# Designing an antibody against a VOC domain-containing protein

Target sequence: MPSPSSSSKSAIIPCLRYRNAAAAIEWLCTAFGFKKQAVYSNADGTIAHAQLVFGNGMIMLGSVAPTEWGKLMKQPDEIEGAETQSAYVVVSDADAVYNKAKEAGAEVILDIKDEDYGGRGFTCRDLEGHLWNFGTYDPWQGDG

Starting antibody Fv, numbered sequentially along each chain: VH: EVQLVESGGGLVKPGGSLKLSCTASGFTFSSYAFSWVRQTPEKRLEWVAFIDKFGSQEYYPDTVKGRFTISRDNAENTLYLQMSSLKSEDTAIYYCARNGSEEGPYWGLGTTLTVSS VL: DIQMTQSPSSLSASLGGRVTITCKASQDPDEFLAWYQHKPGKGPRLLIHYADELEPGIPSRFSGSGSGRDYSFSISNLEPEDVATYYCLQFQMKGSFGAGTKLELK

In silico complex, binder last:
């Protein structure tokens, strides 16, 4: 019998907005190692919808716009640099991601270190201030 | 300092073909999406082609779909519009447009196509 | 393709006056609608983005509003430099322009 997660893909897909989504797509791919799966543009060159893949996970993003859905989304600069959610990304080599993120201009918030709960990780902001957490701690690989 | 210079317009008979070029300078060409927009003799603007920053999507209105092809050469900072099966209603001034994001859109001065027997 | 019905096709107004131009979309463009100014011999100039957002450097006497399928554009305190043809553009995915409104001074 196939397992309940036979696709091995996450059912939870975070959705983000960027003021310059075209640039953010390239930056996220360079800095964090996302890969473009789909990018749909509007005729003014803004991004209507994009899908960026990381392993078995995905994020969706688009340009900041006053659409019905977009009006529900505040950007970090509108709320004093804060977020109400952040992503945790499981990686095999946290130091490699850390170094690439810093080279790309990410703002390190919590420096890379070994964690009391296991693994190694760090927290940073991307170029538009969204929070990202990376770590080798894999919640799916808990002690049997 | 941003410049978009269209060229390649001229007089063409119905059924003919013509390729327009738009050479860009003063900005990073590969960072932008582009459009071709035309102004008809009746002074109406018509969007005729779009190509995204990534080269992955091209949009055309039904009036030119199958006859016009937009393309880009990022190495030469040049946008193209290949036109075939030209009709008299394609007579227009054709503008190259850099689509905006943070810096706003920018338009060239246009090149004229006349389709006449 | 989405059709944009723009009204009026032309209008005359006095300096210092106010004009209003409308566009109706055949399908809701979800406020992905822009307003452009076009003068002879120049490329079109973006004035309003996302129905009501004034572009940087554009005087506040220009304004836009609307939602659903119905959008409006207004110019107050008309100046001689406002003589132009004005267009709406919906830009959700494929683009389409309205037929334009030619503004002249009395």
């Amino acid at each position: 019998m196939p397992s309940p997660s036979s696709s091995s893909k996450s059912a939870i897909i975070p959705c983000l907005r960027y003021r310059n989504a075209a640039a953010a797509i390239e930056w996220l791919c360079t800095a964090f190692g996302f890969k473009k799966q789909a990018v749909y543009s509007n005729a003014d060159g803004t991004i209507a919808h994009a899908q960026l893949v990381f392993g078995n996970g995905m994020i969706m993003l688009g340009s900041v716009a006053p659409t019905e859905w977009g009006k529900l989304m505040k950007q970090p600069d509108e709320i004093e640099g804060a977020e109400t959610q952040s992503a945790y990304v499981v990686v095999s080599d946290a130091d490699a991601v850390y170094n690439k993120a810093k080279e790309a201009g990410a703002e390190v918030i919590l420096d890379i270190k070994d964690e009391d709960y296991g693994g190694r990780g760090f927290t940073c902001r991307d170029l538009e201030g969204h929070l990202w957490n990376f770590g080798t701690y894999d919640p799916w690989q808990g002690d049997g | 300092e941003v410049q978009l210079v269209e060229s390649g317009g001229g007089l063409v008979k119905p059924g003919g073909s013509l390729k327009l070029s738009c050479t860009a300078s003063g900005f990073t060409f590969s960072s932008y999406a582009f459009s071709w927009v035309r102004q008809t003799p009746e002074k109406r603007l018509e969007w005729v082609a779009f190509i995204d920053k990534f080269g992955s999507q091209e949009y055309y209105p039904d009036t030119v779909k199958g006859r016009f092809t937009i393309s880009r050469d990022n190495a030469e900072n040049t946008l193209y519009l290949q036109m075939s099966s030209l009709k008299s209603e394609d007579t227009a001034i054709y503008y190259c447009a850099r689509n905006g994001s943070e810096e706003g859109p920018y338009w060239g001065l246009g090149t004229t196509l006349t389709v006449s027997s | 393709d989405i059709q944009m019905t723009q009204s009026p096709s032309s209008l005359s107004a006095s300096l210092g006056g106010r004009v209003t131009i409308t566009c109706k979309a055949s399908q809701d463009p979800d406020e992905f609608l822009a307003w452009y100014q076009h003068k002879p011999g120049k490329g079109p100039r973006l004035l309003i983005h996302y129905a009501d957002e004034l572009e940087p450097g554009i005087p506040s006497r220009f304004s836009g509003s609307g939602s659903g399928r119905d959008y409006s554009f207004s110019i107050s305190n008309l100046e001689p430099e406002d003589v132009a043809t004005y267009y709406c553009l919906q830009f959700q995915m494929k683009g389409s322009f309205g037929a334009g409104t030619k503004l002249e001074l009395k």

All structures and binding effects here are model predictions, and experiments might show otherwise.

## Design 1

Q: What follows from heavy-chain F54M and light-chain Y50D?

A: The modelled interface deteriorates, and the starting design stays. Heavy-chain F54 packs against target I25, E26 and V39, and light-chain Y50 against target A65 and P66. The variant cannot be placed reliably, perhaps because both rings supply needed surface.

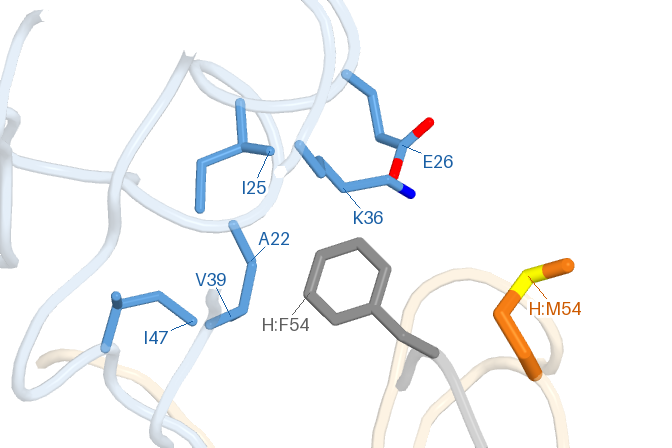
Heavy-chain F54M, overlaid on the earlier pose near target I25, E26 and V39, with the old side chain gray, the new orange and the target blue. Dashes in these pictures mark polar contacts in a single prediction; the discussion ignores those that don't recur across predictions.

## Design 2

Q: How does heavy-chain S35G/S56N fare?

A: The modelled interface deteriorates, leaving no dependable pose. The serines only graze target A43 and V39, respectively, so their contacts do not explain the loss.

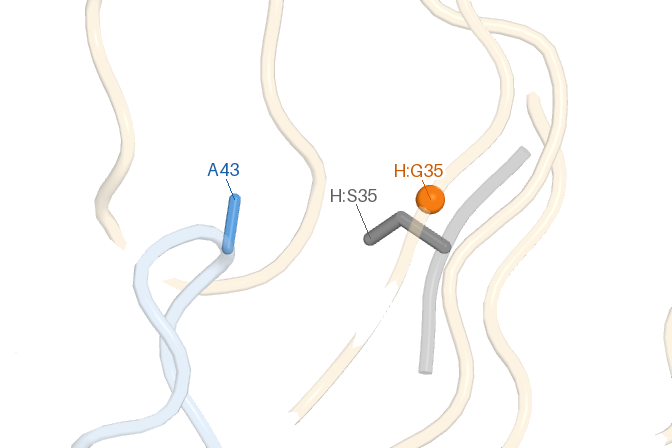
Heavy-chain S35G beside target A43.

## Design 3

Q: What about light-chain D30G/G95E?

A: The modelled interface deteriorates and the pose becomes uncertain. The original residues only brush target T67 and A43, respectively. Moving a glycine may alter how these loops bend.

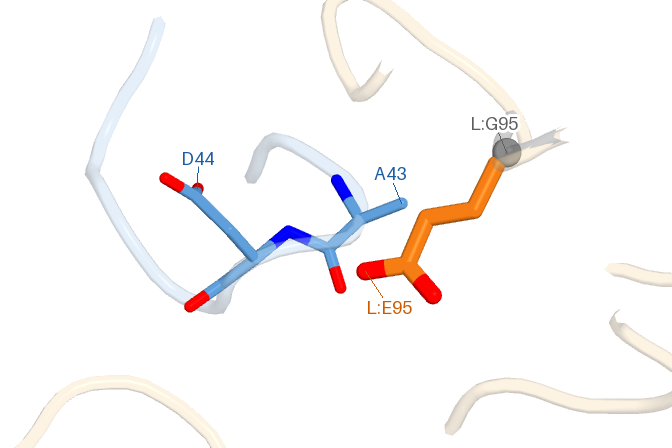
Light-chain G95E, overlaid on the earlier pose near target A43 and D44.

## Design 4

Q: What happens with heavy-chain S56T and light-chain Y50N?

A: Again the modelled interface deteriorates, with no reliable placement. Heavy-chain S56 lies lightly against target V39, while light-chain Y50 covers target A65 and P66. Asparagine, like aspartate, may be too small and polar for that patch.

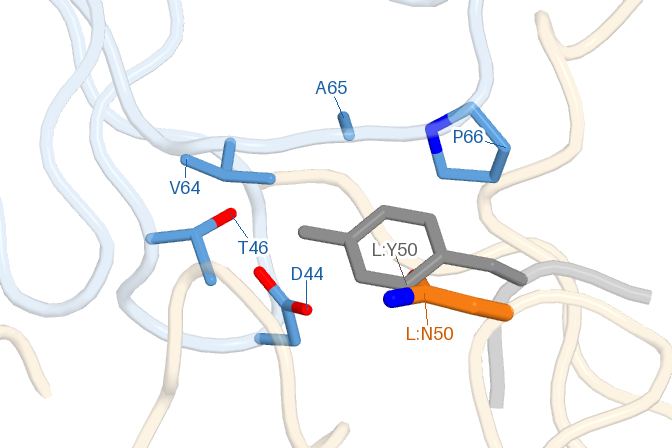
Light-chain Y50N, overlaid on the earlier pose near target A65 and P66.

## Design 5

Q: Where does heavy-chain S35R/F54V lead?

A: The modelled interface deteriorates, so the starting design still stands. No trustworthy pose emerges. Arginine may crowd target A43, or valine may cover target I25 and V39 less fully than phenylalanine.

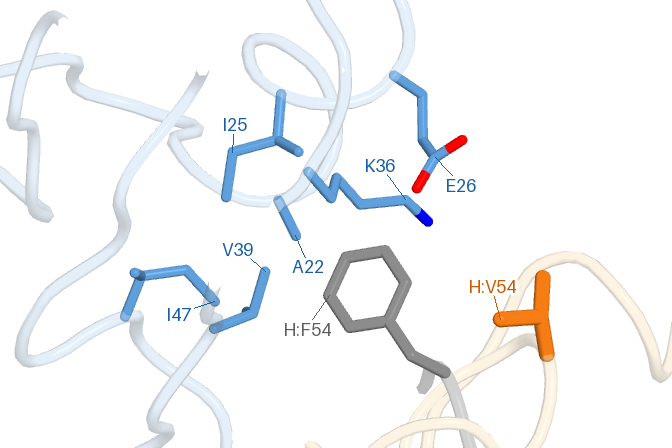
Heavy-chain F54V near target I25, E26 and V39.

## Design 6

Q: What does light-chain E31Y/F32Y do in CDR-L1?

A: The modelled interface improves, making this the best design so far. Light-chain E31 has no steady contact, whereas Y31 packs on target P66, a natural partner for an aromatic ring. Light-chain Y32 preserves the packing on target N42, A65 and T67. Light-chain D30 gains a hydrogen bond to the target E68 backbone, although light-chain F91 loses packing on target A43.

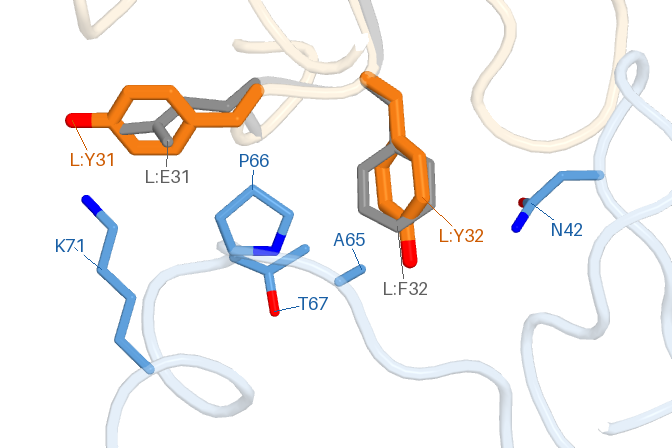
Light-chain E31Y/F32Y with target N42, A65, P66 and T67.

## Design 7

Q: And heavy-chain F50Y/F54Q, in CDR-H2?

A: The modelled interface deteriorates sharply, and Design 6 stays. Heavy-chain F50 rests on target S41, N42, A43 and G45, and heavy-chain F54 on target I25, E26, K36 and V39. The variant has no credible pose, so adding polarity at either site is a plausible but unproven cause.

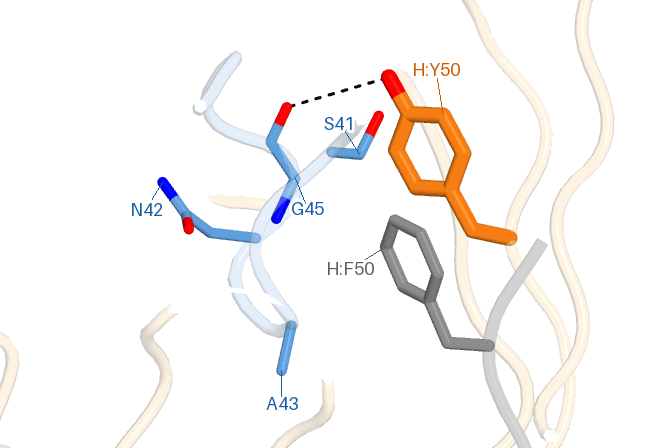
Heavy-chain F50Y near target S41, N42, A43 and G45.

## Design 8

Q: How does CDR-H3 respond to heavy-chain N99G/S101D?

A: The modelled interface improves, and both replacements carry forward. Heavy-chain S101 merely grazes target T46. Aspartate there packs on target N20 and T46 and hydrogen-bonds to target S63 and the A21 and A22 backbone. A carboxylate suits the exposed amides at a helix's start. That probably outweighs losing heavy-chain N99's hydrogen bond to target A43 and packing on D44.

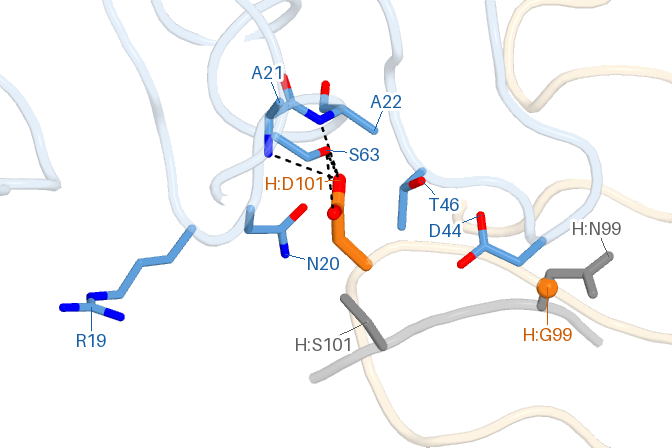
Heavy-chain N99G/S101D with target N20, A21, A22, D44, T46 and S63.

## Design 9

Q: What comes of heavy-chain K53Q and light-chain Q92N?

A: The modelled interface improves, giving a new best design so far. Heavy-chain 53 trades a salt bridge with target E26 for slight contact with A22, while light-chain 92 still skims target N42. The benefit may be indirect: heavy-chain F54 now reaches target I47, and heavy-chain S56 hydrogen-bonds to the target V39 backbone.

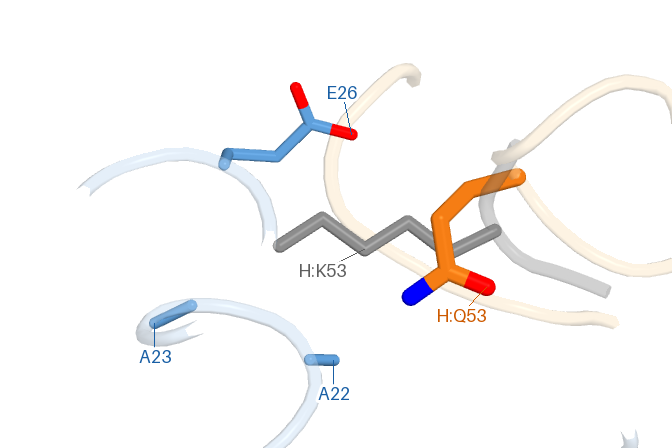
Heavy-chain K53Q near target A22 and E26.

## Design 10

Q: What is the effect of heavy-chain P105Y and light-chain E53R?

A: Relative to Design 9, the modelled interface deteriorates. The tyrosine adds packing on target D44, and the arginine turns a slight touch on target P66 into packing. However, light-chain D30 loses its hydrogen bond to target E68, and removing proline may loosen CDR-H3.

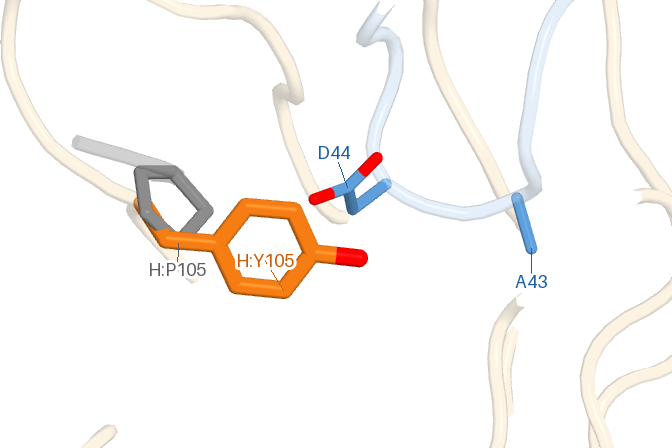
Heavy-chain P105Y near target A43 and D44.

## Design 11

Q: And heavy-chain P105Y with light-chain M93G?

A: This modelled interface also deteriorates. The tyrosine again meets target D44. Glycine keeps the backbone hydrogen bonds to target N42 and A43 but cannot reproduce methionine's packing on target Y40. Heavy-chain S56 and D101 also lose their bonds to target V39 and A22, respectively.

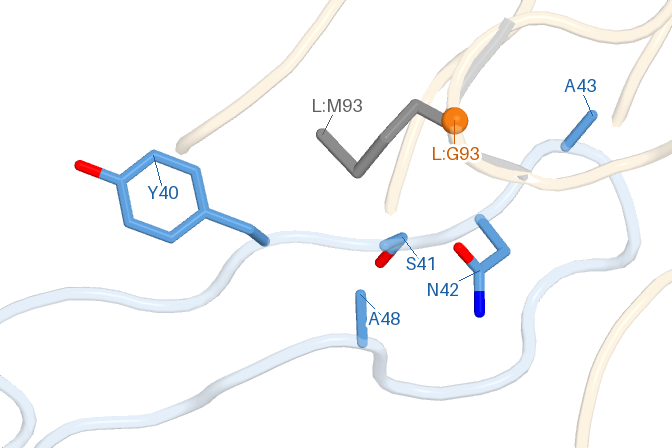
Light-chain M93G near target Y40, N42 and A43.

## Design 12

Q: What does heavy-chain F50T/G99K bring?

A: The modelled interface deteriorates greatly. Threonine retains the packing on target A43 but loses S41. Lysine packs on target D44 without forming a salt bridge, and neighbouring heavy-chain G100 loses its backbone bond to D44. New hydrogen bonds elsewhere apparently cannot compensate.

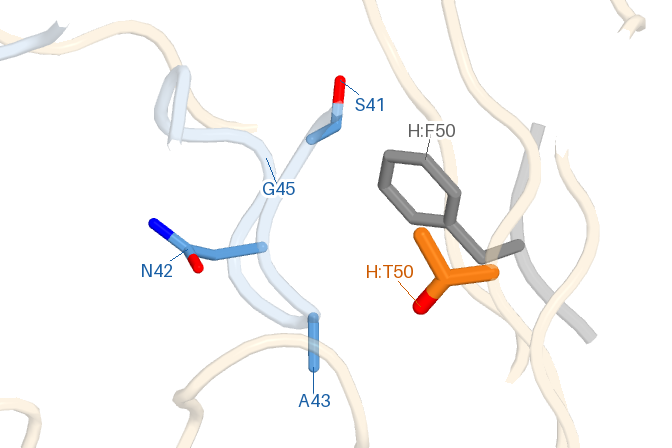
Heavy-chain F50T near target S41 and A43.

## Design 13

Q: How does heavy-chain S35Y/D101N turn out?

A: The modelled interface deteriorates markedly. Tyrosine adds packing on target D44, but asparagine keeps only the packing on target N20, losing the bonds to A21, A22 and S63. Since the two side chains are similar in size, aspartate's charge probably matters. Heavy-chain E102 also ends up near the like-charged target E128.

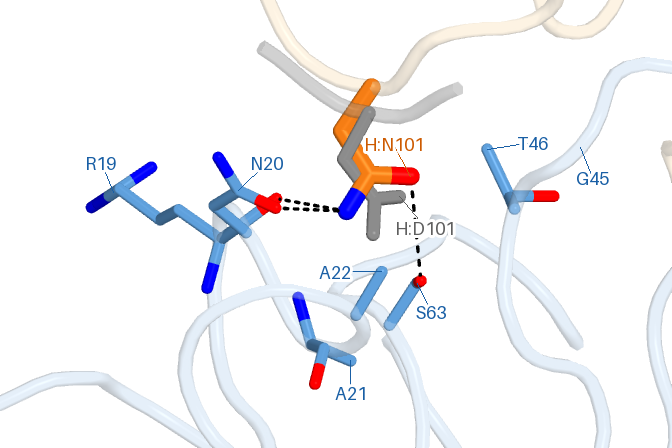
Heavy-chain D101N near target N20, A21, A22 and S63.

## Design 14

Q: What results from heavy-chain D52L/G100Y?

A: The modelled interface deteriorates by a wide margin. Leucine adds packing on target S41, and tyrosine on target D44 and T46 while keeping the backbone bond to D44. Yet heavy-chain F54, S56 and D101 lose target I47, V39 and R19, respectively, suggesting that the bulk displaces neighbours.

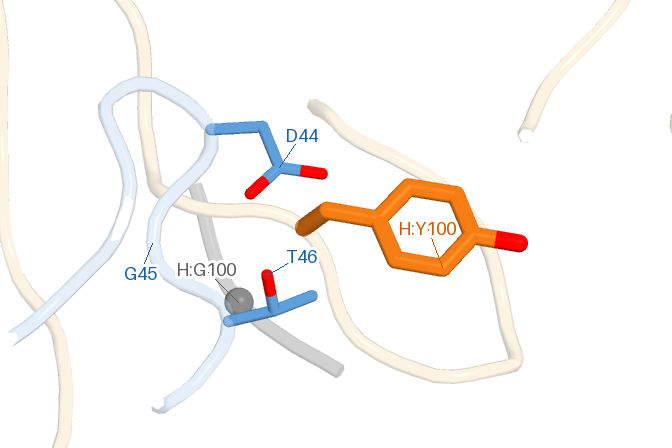
Heavy-chain G100Y near target D44 and T46.

## Design 15

Q: What about heavy-chain A33G and light-chain Y31M?

A: The modelled interface deteriorates, and Design 9 stays. Glycine gives up a faint contact with target G45. In Design 9, light-chain Y31 packs on target P66 and K71 and hydrogen-bonds to K71. Methionine keeps only P66, suggesting that the ring and hydroxyl are useful.

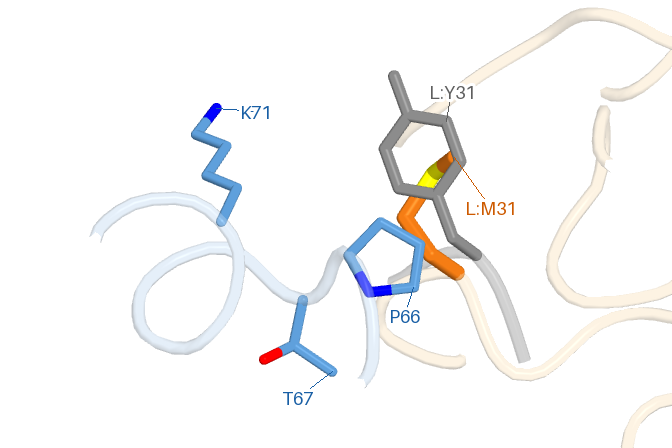
Light-chain Y31M near target P66 and K71.

## What this target wants

Design 9 is the overall best, carrying heavy-chain K53Q/N99G/S101D and light-chain E31Y/F32Y/Q92N. Its modelled interface improves greatly on the start, though the prediction is only moderately confident.

Final sequence: VH: EVQLVESGGGLVKPGGSLKLSCTASGFTFSSYAFSWVRQTPEKRLEWVAFIDQFGSQEYYPDTVKGRFTISRDNAENTLYLQMSSLKSEDTAIYYCARGGDEEGPYWGLGTTLTVSS VL: DIQMTQSPSSLSASLGGRVTITCKASQDPDYYLAWYQHKPGKGPRLLIHYADELEPGIPSRFSGSGSGRDYSFSISNLEPEDVATYYCLQFNMKGSFGAGTKLELK

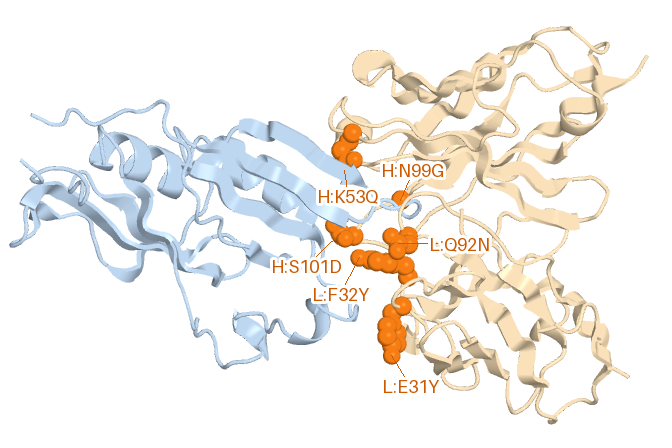
The final complex, with the target pale blue, the binder pale orange and changed side chains as orange spheres.

The predictions favor gripping the target loop around A43 and D44 through backbone hydrogen bonds from heavy-chain G100 and light-chain F91 and M93, supported by heavy-chain F50 and light-chain H49. Around it, they favor phenylalanine at heavy-chain 54 against target I25, V39 and I47, aspartate at heavy-chain 101 against target A21, A22 and S63, and methionine at light-chain 93 against target Y40. Tyrosines suit light-chain 31, 32 and 50, along the target's A65–K71 stretch.

They disfavor removing those rings, neutralizing heavy-chain D101, or adding bulk near target D44 at heavy-chain 35, 99, 100 or 105. Because every design pairs two replacements, each single-position preference remains an inference.